# Designing a minibinder against a SUKH-4 immunity protein

How can a small protein cover a greasy patch while also satisfying the charges around it? This site combines exposed leucines and alanines in a helical region with nearby strands, arginine and glutamates. Nonpolar groups favor burial, whereas charged and polar groups need partners when they leave water.

The target is a SUKH-4 immunity protein from a Streptomyces toxin-antitoxin system, or possibly one domain of it. All structures and binding effects here are computed predictions, not laboratory measurements.

Target sequence: MPEDLAWIADAWRGTHLNAGDLYITCARGLSPQQLAERISDHEPVEIGTVLTGREASALVDLAQIYCVGRLGQSGDWSFIVESGGSEGWALDPAVSRDGAEVLVFDPRPDDPPSFFRYLADGELQLHFELGAGYYPSGAQPDLLRPALEAVGAIAPEDSLEDLLGDDEELSPHEAKRRALQAIGEHFGLALSRQVLESGHLPSVVTRTSPPSSW

Starting binder sequence: MKRYVEVSVFDVEKKKFPNDSFQAPVDIDDDDSPDEIADIAIDAVLDHLGLDPDDDDVQIVDIEEDGDTLFVAFEVNGKKLVVILRKVEED

Here is the predicted structure of the unmutated complex.
Amino acid sequence: MPEDLAWIADAWRGTHLNAGDLYITCARGLSPQQLAERISDHEPVEIGTVLTGREASALVDLAQIYCVGRLGQSGDWSFIVESGGSEGWALDPAVSRDGAEVLVFDPRPDDPPSFFRYLADGELQLHFELGAGYYPSGAQPDLLRPALEAVGAIAPEDSLEDLLGDDEELSPHEAKRRALQAIGEHFGLALSRQVLESGHLPSVVTRTSPPSSW
Amino acid sequence: MKRYVEVSVFDVEKKKFPNDSFQAPVDIDDDDSPDEIADIAIDAVLDHLGLDPDDDDVQIVDIEEDGDTLFVAFEVNGKKLVVILRKVEED
Repeated sequence: MPEDLAWIADAWRGTHLNAGDLYITCARGLSPQQLAERISDHEPVEIGTVLTGREASALVDLAQIYCVGRLGQSGDWSFIVESGGSEGWALDPAVSRDGAEVLVFDPRPDDPPSFFRYLADGELQLHFELGAGYYPSGAQPDLLRPALEAVGAIAPEDSLEDLLGDDEELSPHEAKRRALQAIGEHFGLALSRQVLESGHLPSVVTRTSPPSSW
Repeated sequence: MKRYVEVSVFDVEKKKFPNDSFQAPVDIDDDDSPDEIADIAIDAVLDHLGLDPDDDDVQIVDIEEDGDTLFVAFEVNGKKLVVILRKVEED
């Protein structure tokens, strides 16, 4: 049975779109328009024509703009999938003000590893890197531990296997896939690979300026 | 039989699609190359925008093809545009 979000790890390595075309931000408590308004670096945010992921990626390259998003809804979660130089790492936790919950799936193609963030109440609740060992931070660093244990993405605490340094550790890629599965199960978030990669979704320019370069 | 392309025009300076997509009739053959299709479609785009290639400075900067979609970056009077062309079958 395919996992709700595990395909994201596969797609971040895929041949059709690359990691720079699948920056994903989801929000509960915001419409897709409101989400776009909160994450964009400019005003007004205007919804444009529908684009596929490939079309958005080509537009970024040809127009030499920084980032284009495509908007949608999955259950209670609004989402935006971005092509270009989105920096989910730099997303201000204030985007989660006024009762909104925000999930960030950042591939970080230029500075791996990829990461996941949960923002709520205007604060970073949880952050950890995917596939690079489990070192959570934020106000609720243990929020996902039961879900991650349940899918085998991390070992239970104080287990004999943990103490013995089990040599059958997951590959970084498989660890990432299972972590994404656990996130989707915990938050009740499902995202269709076909919709996000190939769907014709309303578009928006989300970044009109380059980020601060480091 | 007339053929149509669905056209979306992105304004690079304003960073948006200022208008809804439109369909333009084009006289293209099944074996026309992307370059040939782009030239024909650009004439239709200029007509839709109220521009005349004889009176305006028009240059095609780049053409990219992805499946049935063609992207044309061009400048008209220094204004940068990206046109997205999708083939449409219509009788």

Substitutions are always in the 91-residue binder. Each mutant is made from and compared with the current lead, which is initially the starting design.

## Mutant 1

Q: What happens with F to Y at position 10 and D to Q at position 62?

A: The pair is predicted to impair binding. In the current lead, F10 on strand 1 nestles among target L59, A63, I65 and V205, while D62 on strand 3 touches target L62. The mutant cannot be placed reliably, so its contacts are unknown. Tyrosine's hydroxyl may suit those nonpolar surroundings poorly, but either substitution could be responsible.

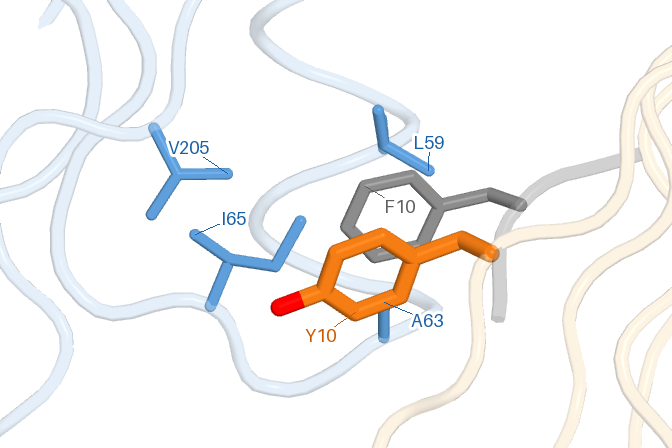
F to Y at position 10 beside target L59, A63, I65 and V205, with the old side chain gray, the new one orange and target residues blue. Each close-up shows one of several predicted models, with close polar atoms joined by dashes; the description keeps to bonds found in a majority of the models.

## Mutant 2

Q: How does the binder fare with F to V at position 10 and T to K at position 69?

A: Predicted binding is greatly impaired, and the binder's placement is uncertain. Valine is probably too short to fill the space F10 occupies. On strand 4, lysine replaces a threonine that hydrogen-bonds to target E55. Its charge could suit that glutamate, but no dependable structure shows them meeting.

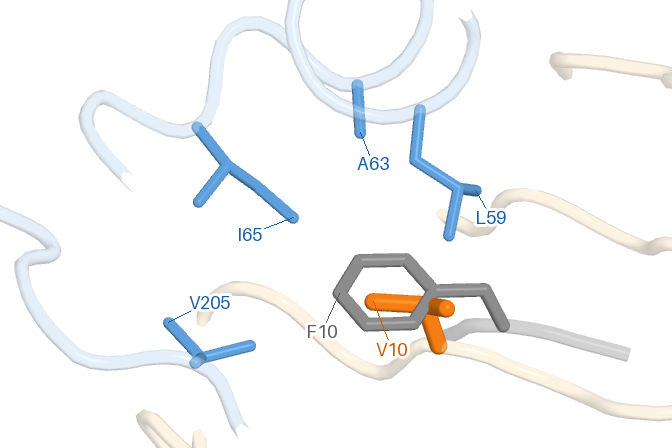
F to V at position 10, with target L59, A63, I65 and V205.

## Mutant 3

Q: What follows from F to Q at position 10 and V to I at position 82?

A: These substitutions are expected to impair binding severely. No trustworthy arrangement emerges. Glutamine brings a polar amide to F10's greasy site, while isoleucine adds bulk on strand 5, where V82 already meets target L59, L62 and A63. Either unpaired polar groups or crowding could explain the loss.

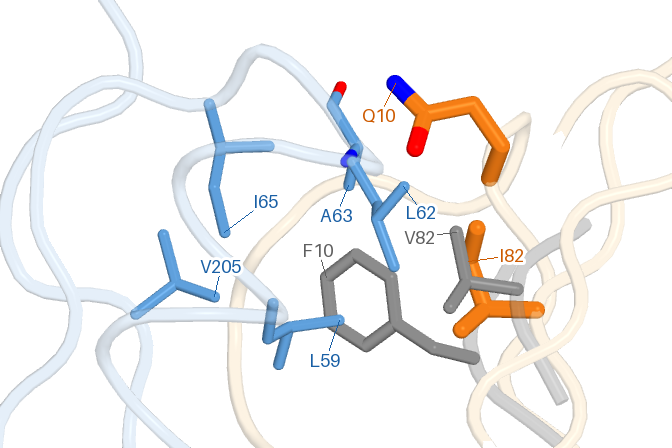
F to Q at position 10 and V to I at position 82, overlaid on the earlier design's pose, with target L59, L62, A63, I65 and V205.

## Mutant 4

Q: What is the effect of F to L at position 10 and F to E at position 71?

A: A large impairment of binding is predicted, with no reliable model of the complex. F71 on strand 4 lies against target E55, A58 and L62. Glutamate there would put negative charge near both another acid and nonpolar side chains. Leucine keeps position 10 hydrophobic but gives up the ring's broad face.

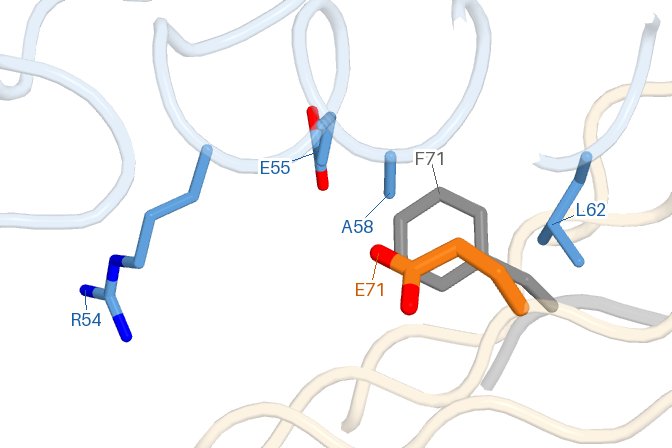
F to E at position 71, with target R54, E55, A58 and L62.

## Mutant 5

Q: What do E to D at position 64 and F to L at position 71 do together?

A: They are predicted to improve binding greatly, and this mutant becomes the current lead. On strand 3, E64 only rests against target L62, whereas the shorter D64 forms a salt bridge with target R54 and touches A58. L71 keeps the contacts with target A58 and L62 and trades E55 for L59. Binder A73 also comes against target L62.

The likely lesson is better matching, with acid beside base and leucine among nonpolar groups. Neither substitution is tested alone, so the credit belongs to the pair.

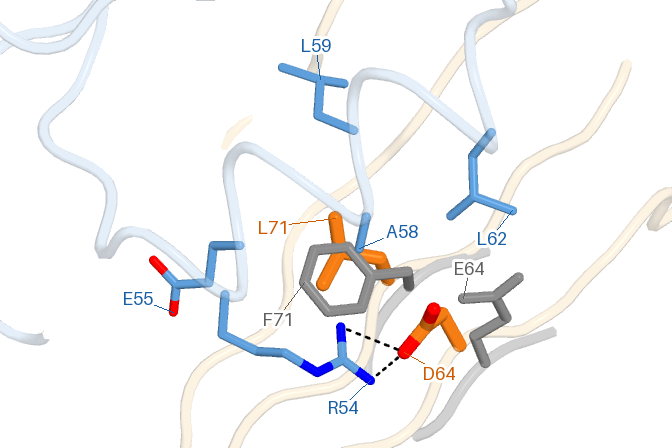
F to L at position 71 and E to D at position 64, with target R54, E55, A58, L59 and L62.

## Mutant 6

Q: What comes of P to Y at position 53 and I to G at position 60?

A: Modelled binding improves, so both substitutions join the current lead. These loop positions make no lasting contact with the target before or after, so their contacts do not explain the gain. Removing proline and introducing glycine both free the backbone, which might let the binder settle differently.

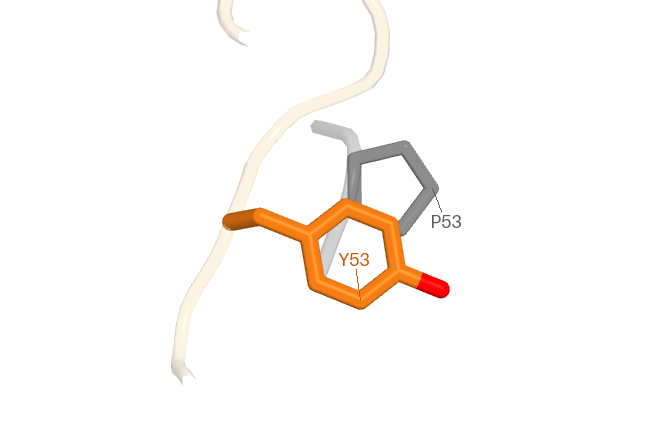
P to Y at position 53, with the old binder overlaid on the new pose and no target residue near enough to draw.

## Mutant 7

Q: What results from F to L at position 10 and R to K at position 86?

A: The prediction is a sharp impairment of binding. Like R86 on strand 5, K86 hydrogen-bonds to the backbone of target V50 and pairs with E55. L10, however, keeps target L59 and I65 while losing A63 and V205.

Binder K16 also loses its salt bridge to target E46, and binder F17 leaves target T49 and L59, which binder I84 now touches. Two chemically mild substitutions appear to shift the wider interface.

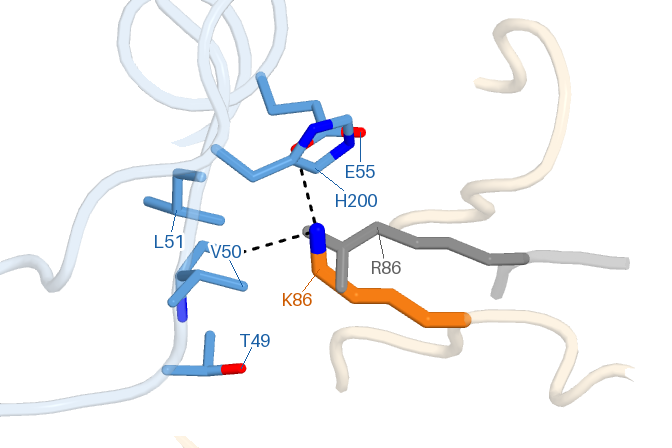
R to K at position 86, with target T49, V50, L51, E55 and H200.

## Mutant 8

Q: How do F to L at position 17 and T to N at position 69 affect binding?

A: They are predicted to impair it greatly. In the current lead, loop residue F17 covers target G48, T49 and L59. L17 keeps L59 but moves toward target S203, V204 and V205, while binder F10 loses V205.

N69 hydrogen-bonds to target E55, which T69 merely touches in the current lead. Binder P18 and K80 gain hydrogen bonds to the backbone of target T49 and L62, respectively. These extra bonds apparently do not offset the altered packing.

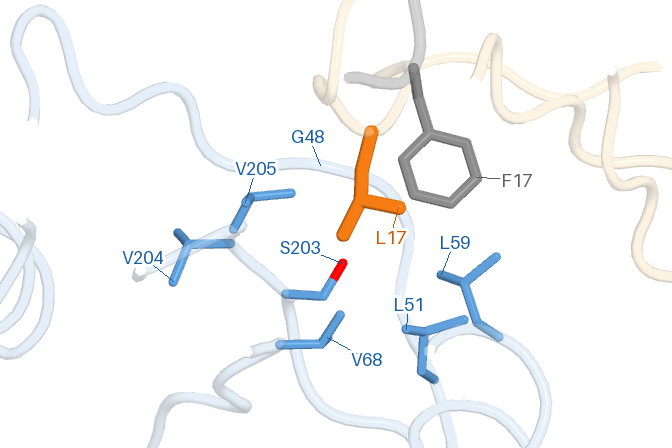
F to L at position 17, with target G48, L59, S203, V204 and V205.

## Mutant 9

Q: What happens with F to W at position 17 and L to A at position 71?

A: Binding is impaired in the prediction. W17 retains F17's contacts, reaches target L51 and hydrogen-bonds to S203. A71, though, loses target L59 and only grazes A58 and L62, probably leaving a gap. Binder F10 also loses target I65, and binder D64 approaches the like charge of target D61.

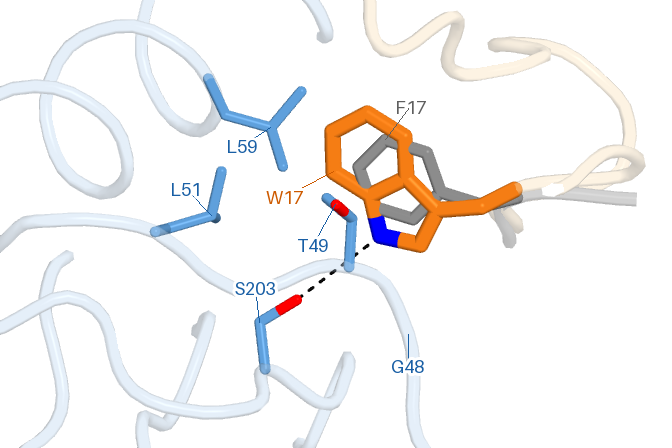
F to W at position 17, with target G48, T49, L51, L59 and S203.

## Mutant 10

Q: What about F to I at position 17 with L to Q at position 71?

A: This combination is expected to impair binding. I17 keeps target G48 but exchanges T49 and L59 for V68, S203, V204 and V205. Q71 hydrogen-bonds to the backbone of target E55 and keeps L62, yet loses A58 and L59.

Binder P18 gains a backbone hydrogen bond with target T49, while binder S8 loses its side-chain partnership with that threonine. Uncovering target L59 at both substituted positions plausibly contributes.

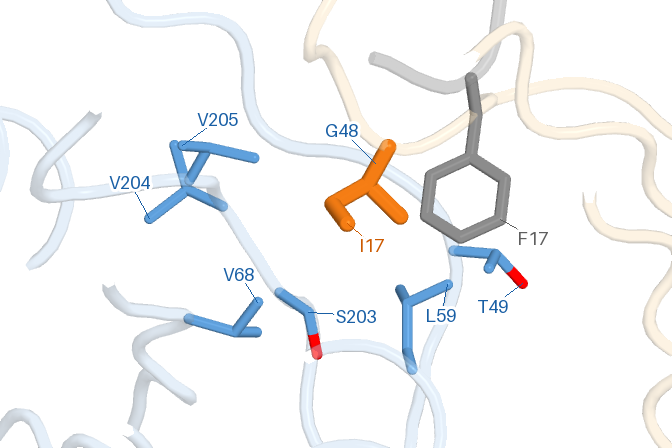
F to I at position 17, with target G48, T49, L59, V68 and S203 to V205.

## Mutant 11

Q: What follows from K to L at position 15 and L to S at position 71?

A: The model predicts impaired binding. Loop residue K15 lies along target V205 and T208, whereas L15 reaches only T208. Small, polar S71 scarcely brushes target A58 and L62, and binder S8 loses its hydrogen bond to target T49. As with alanine, position 71 seems underfilled.

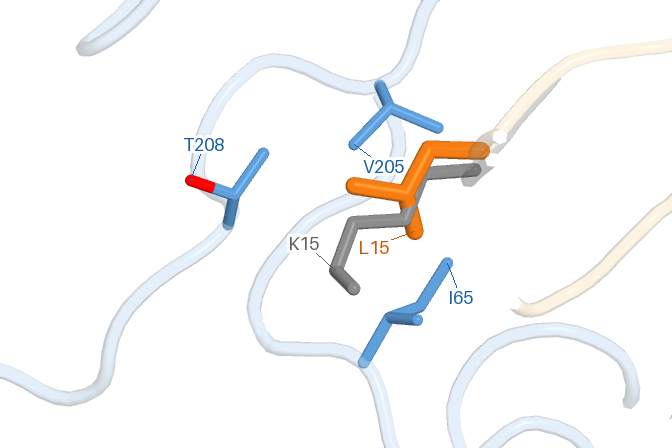
K to L at position 15, with target I65, V205 and T208.

## Mutant 12

Q: What is the effect of D to K at position 66 and R to E at position 86?

A: Predicted binding is severely impaired, and the complex has no dependable arrangement. D66 on strand 3 normally forms a salt bridge with target R54, as R86 does with target E55. Reversing both charges would turn these attractions into repulsions, a likely cause of the loss.

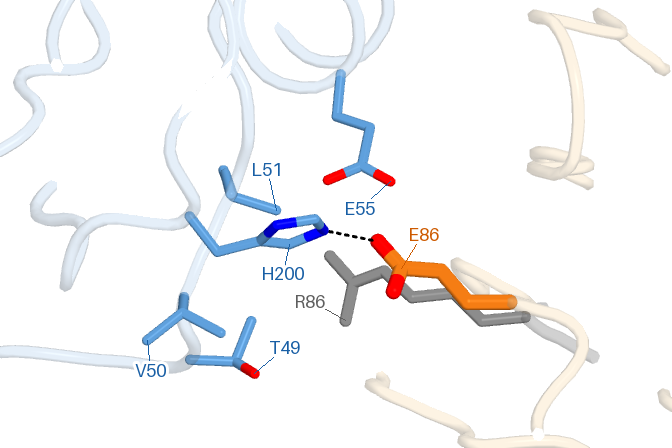
R to E at position 86, with target T49, V50, L51, E55 and H200.

## Mutant 13

Q: How does the binder fare with F to Y at position 17 and R to V at position 86?

A: The pair is predicted to impair binding greatly. Y17 keeps target G48 and hydrogen-bonds to S203, but loses T49 and L59. Short, uncharged V86 has no persistent target partner, giving up arginine's bonds to V50 and E55. Binder L71 now touches target E55 but cannot balance its charge.

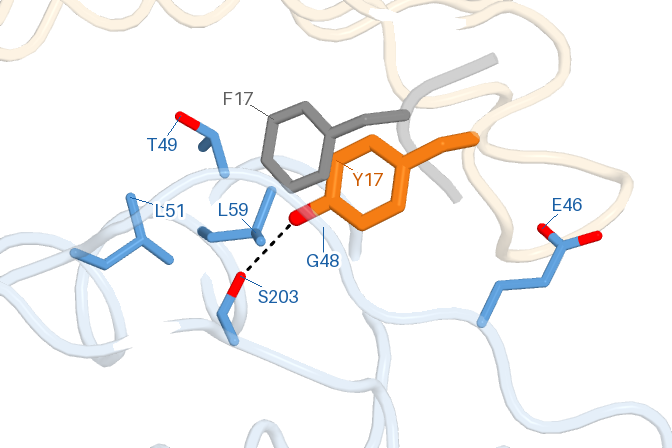
F to Y at position 17, with target G48, T49, L59 and S203.

## Mutant 14

Q: What do F to Y at position 10 and A to S at position 73 do?

A: Computed binding is heavily impaired. Y10 keeps target L59, A63 and I65 but loses V205. On strand 4, S73 touches target L62 just as alanine does, and elsewhere binder D64 loses its salt bridge to target R54. Each substitution adds a hydroxyl beside nonpolar groups, which may cost hydration without providing a partner.

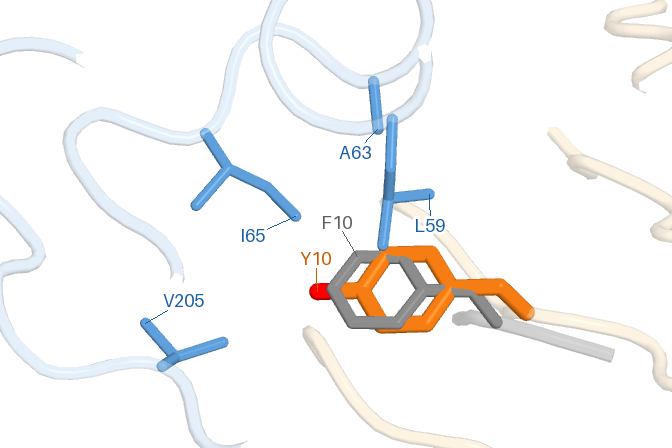
F to Y at position 10, with target L59, A63, I65 and V205.

## Mutant 15

Q: What results from F to W at position 17 and R to M at position 86?

A: A large impairment of binding is expected. W17 preserves the contacts with target G48, T49 and L59. M86 only brushes target H200 and cannot reproduce arginine's bonds to V50 and E55. Mutant 9 also carries W17 and suffers less, which suggests that position 86 needs more than a long side chain.

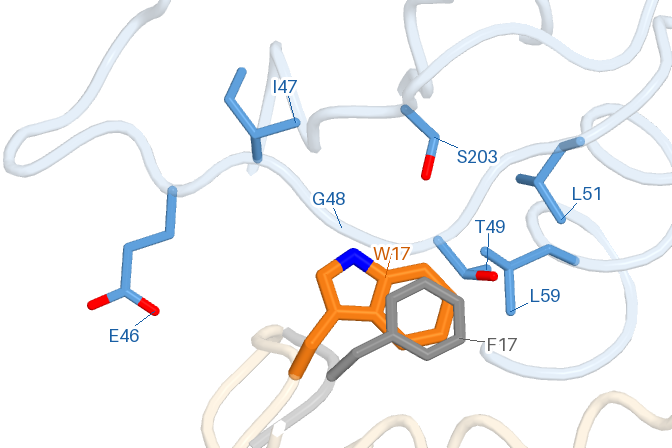
F to W at position 17, with target G48, T49, L51 and L59.

## Mutant 16

Q: What comes of K to R at position 16 and F to V at position 17?

A: These loop substitutions are predicted to impair binding sharply. R16 stays positive but lies against target H42 instead of forming lysine's salt bridge with E46. V17 touches target E46 and abandons G48, T49 and L59. The loop appears displaced, perhaps because valine cannot fill the ring's place.

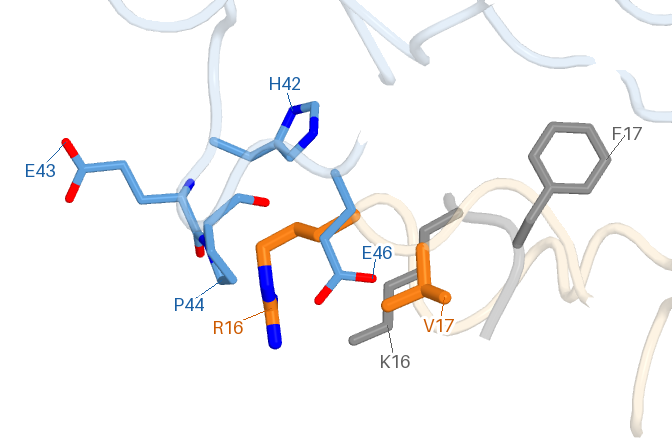
F to V at position 17 and K to R at position 16, with the old binder overlaid on the new pose, beside target H42, E43, P44 and E46.

## Mutant 17

Q: What happens with S to Y at position 8 and R to V at position 86?

A: Modelled binding is greatly impaired, and the binder cannot be positioned with confidence. S8 on strand 1 hydrogen-bonds to target T49, where a bulky tyrosine may not fit. Valine again removes the charge at position 86, so tyrosine's own effect remains unclear.

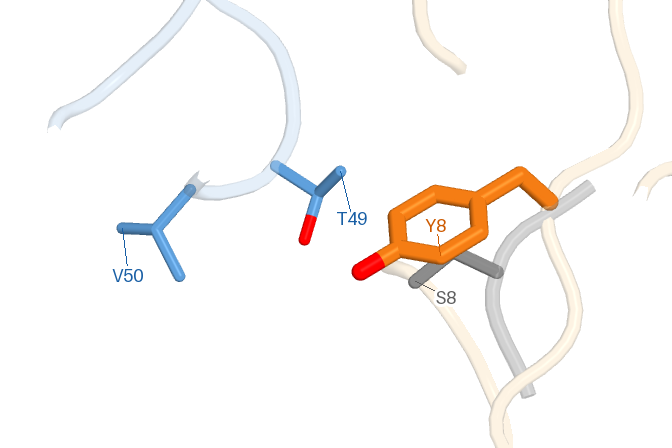
S to Y at position 8, overlaid on the earlier design's pose, with target T49 and V50.

## Mutant 18

Q: How do K to Q at position 15 and S to N at position 21 affect binding?

A: Predicted binding is essentially unchanged, and the current lead stays. Q15 keeps lysine's contacts with target V205 and T208 and adds I65, suggesting that charge is dispensable here. In the loop, N21 hydrogen-bonds to target T49, which S21 only skims. That bond may simply replace one with water.

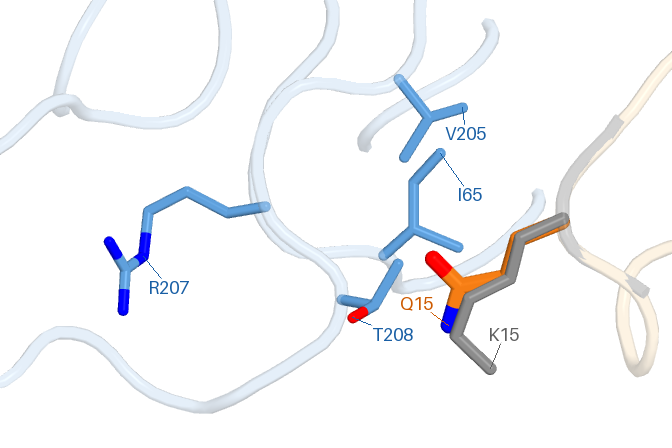
K to Q at position 15, with target I65, V205, R207 and T208.

## The final design

The best design is mutant 6. It carries P to Y at position 53, I to G at position 60, E to D at position 64 and F to L at position 71. It is predicted to bind far better than the starting design, with a confidently modelled interface.

Final binder sequence: MKRYVEVSVFDVEKKKFPNDSFQAPVDIDDDDSPDEIADIAIDAVLDHLGLDYDDDDVQGVDIDEDGDTLLVAFEVNGKKLVVILRKVEED

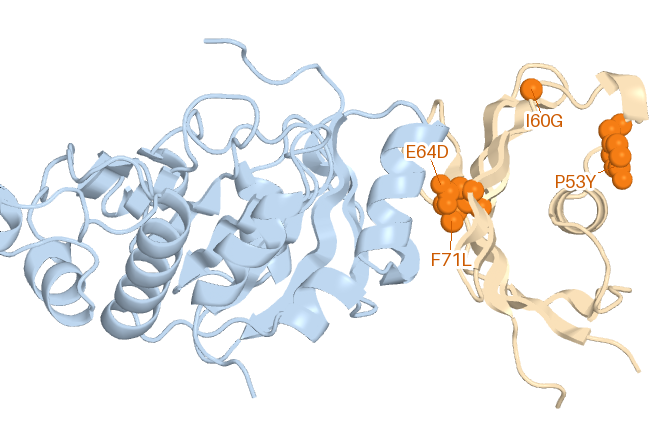
The final complex, with the target pale blue, the binder pale orange and side chains that differ from the start shown as orange spheres.

## What this target wants from a binder

The predictions favor a snug nonpolar center. Binder F10 covers target L59, A63, I65 and V205, and binder F17 spans target G48, T49 and L59. Binder L71, A73 and V82 gather around target L62, with binder V12 beside target A63. Phenylalanine is preferred at positions 10 and 17, and a medium-sized hydrophobic side chain at 71.

Around that center, they favor complementary charges: binder D64 and D66 facing target R54, binder K16 facing target E46, and binder R86 reaching both target E55 and the V50 backbone. A small hydrogen-bonding residue at binder position 8 suits target T49, while position 15 appears to accept lysine or glutamine.

The models argue against shrinking or adding polarity to the center, reversing the paired charges, and removing arginine at position 86. Extra hydrogen bonds do not rescue the mutants that lose packing. Because every mutant carries two substitutions, these preferences are inferred from recurring patterns rather than from isolated effects.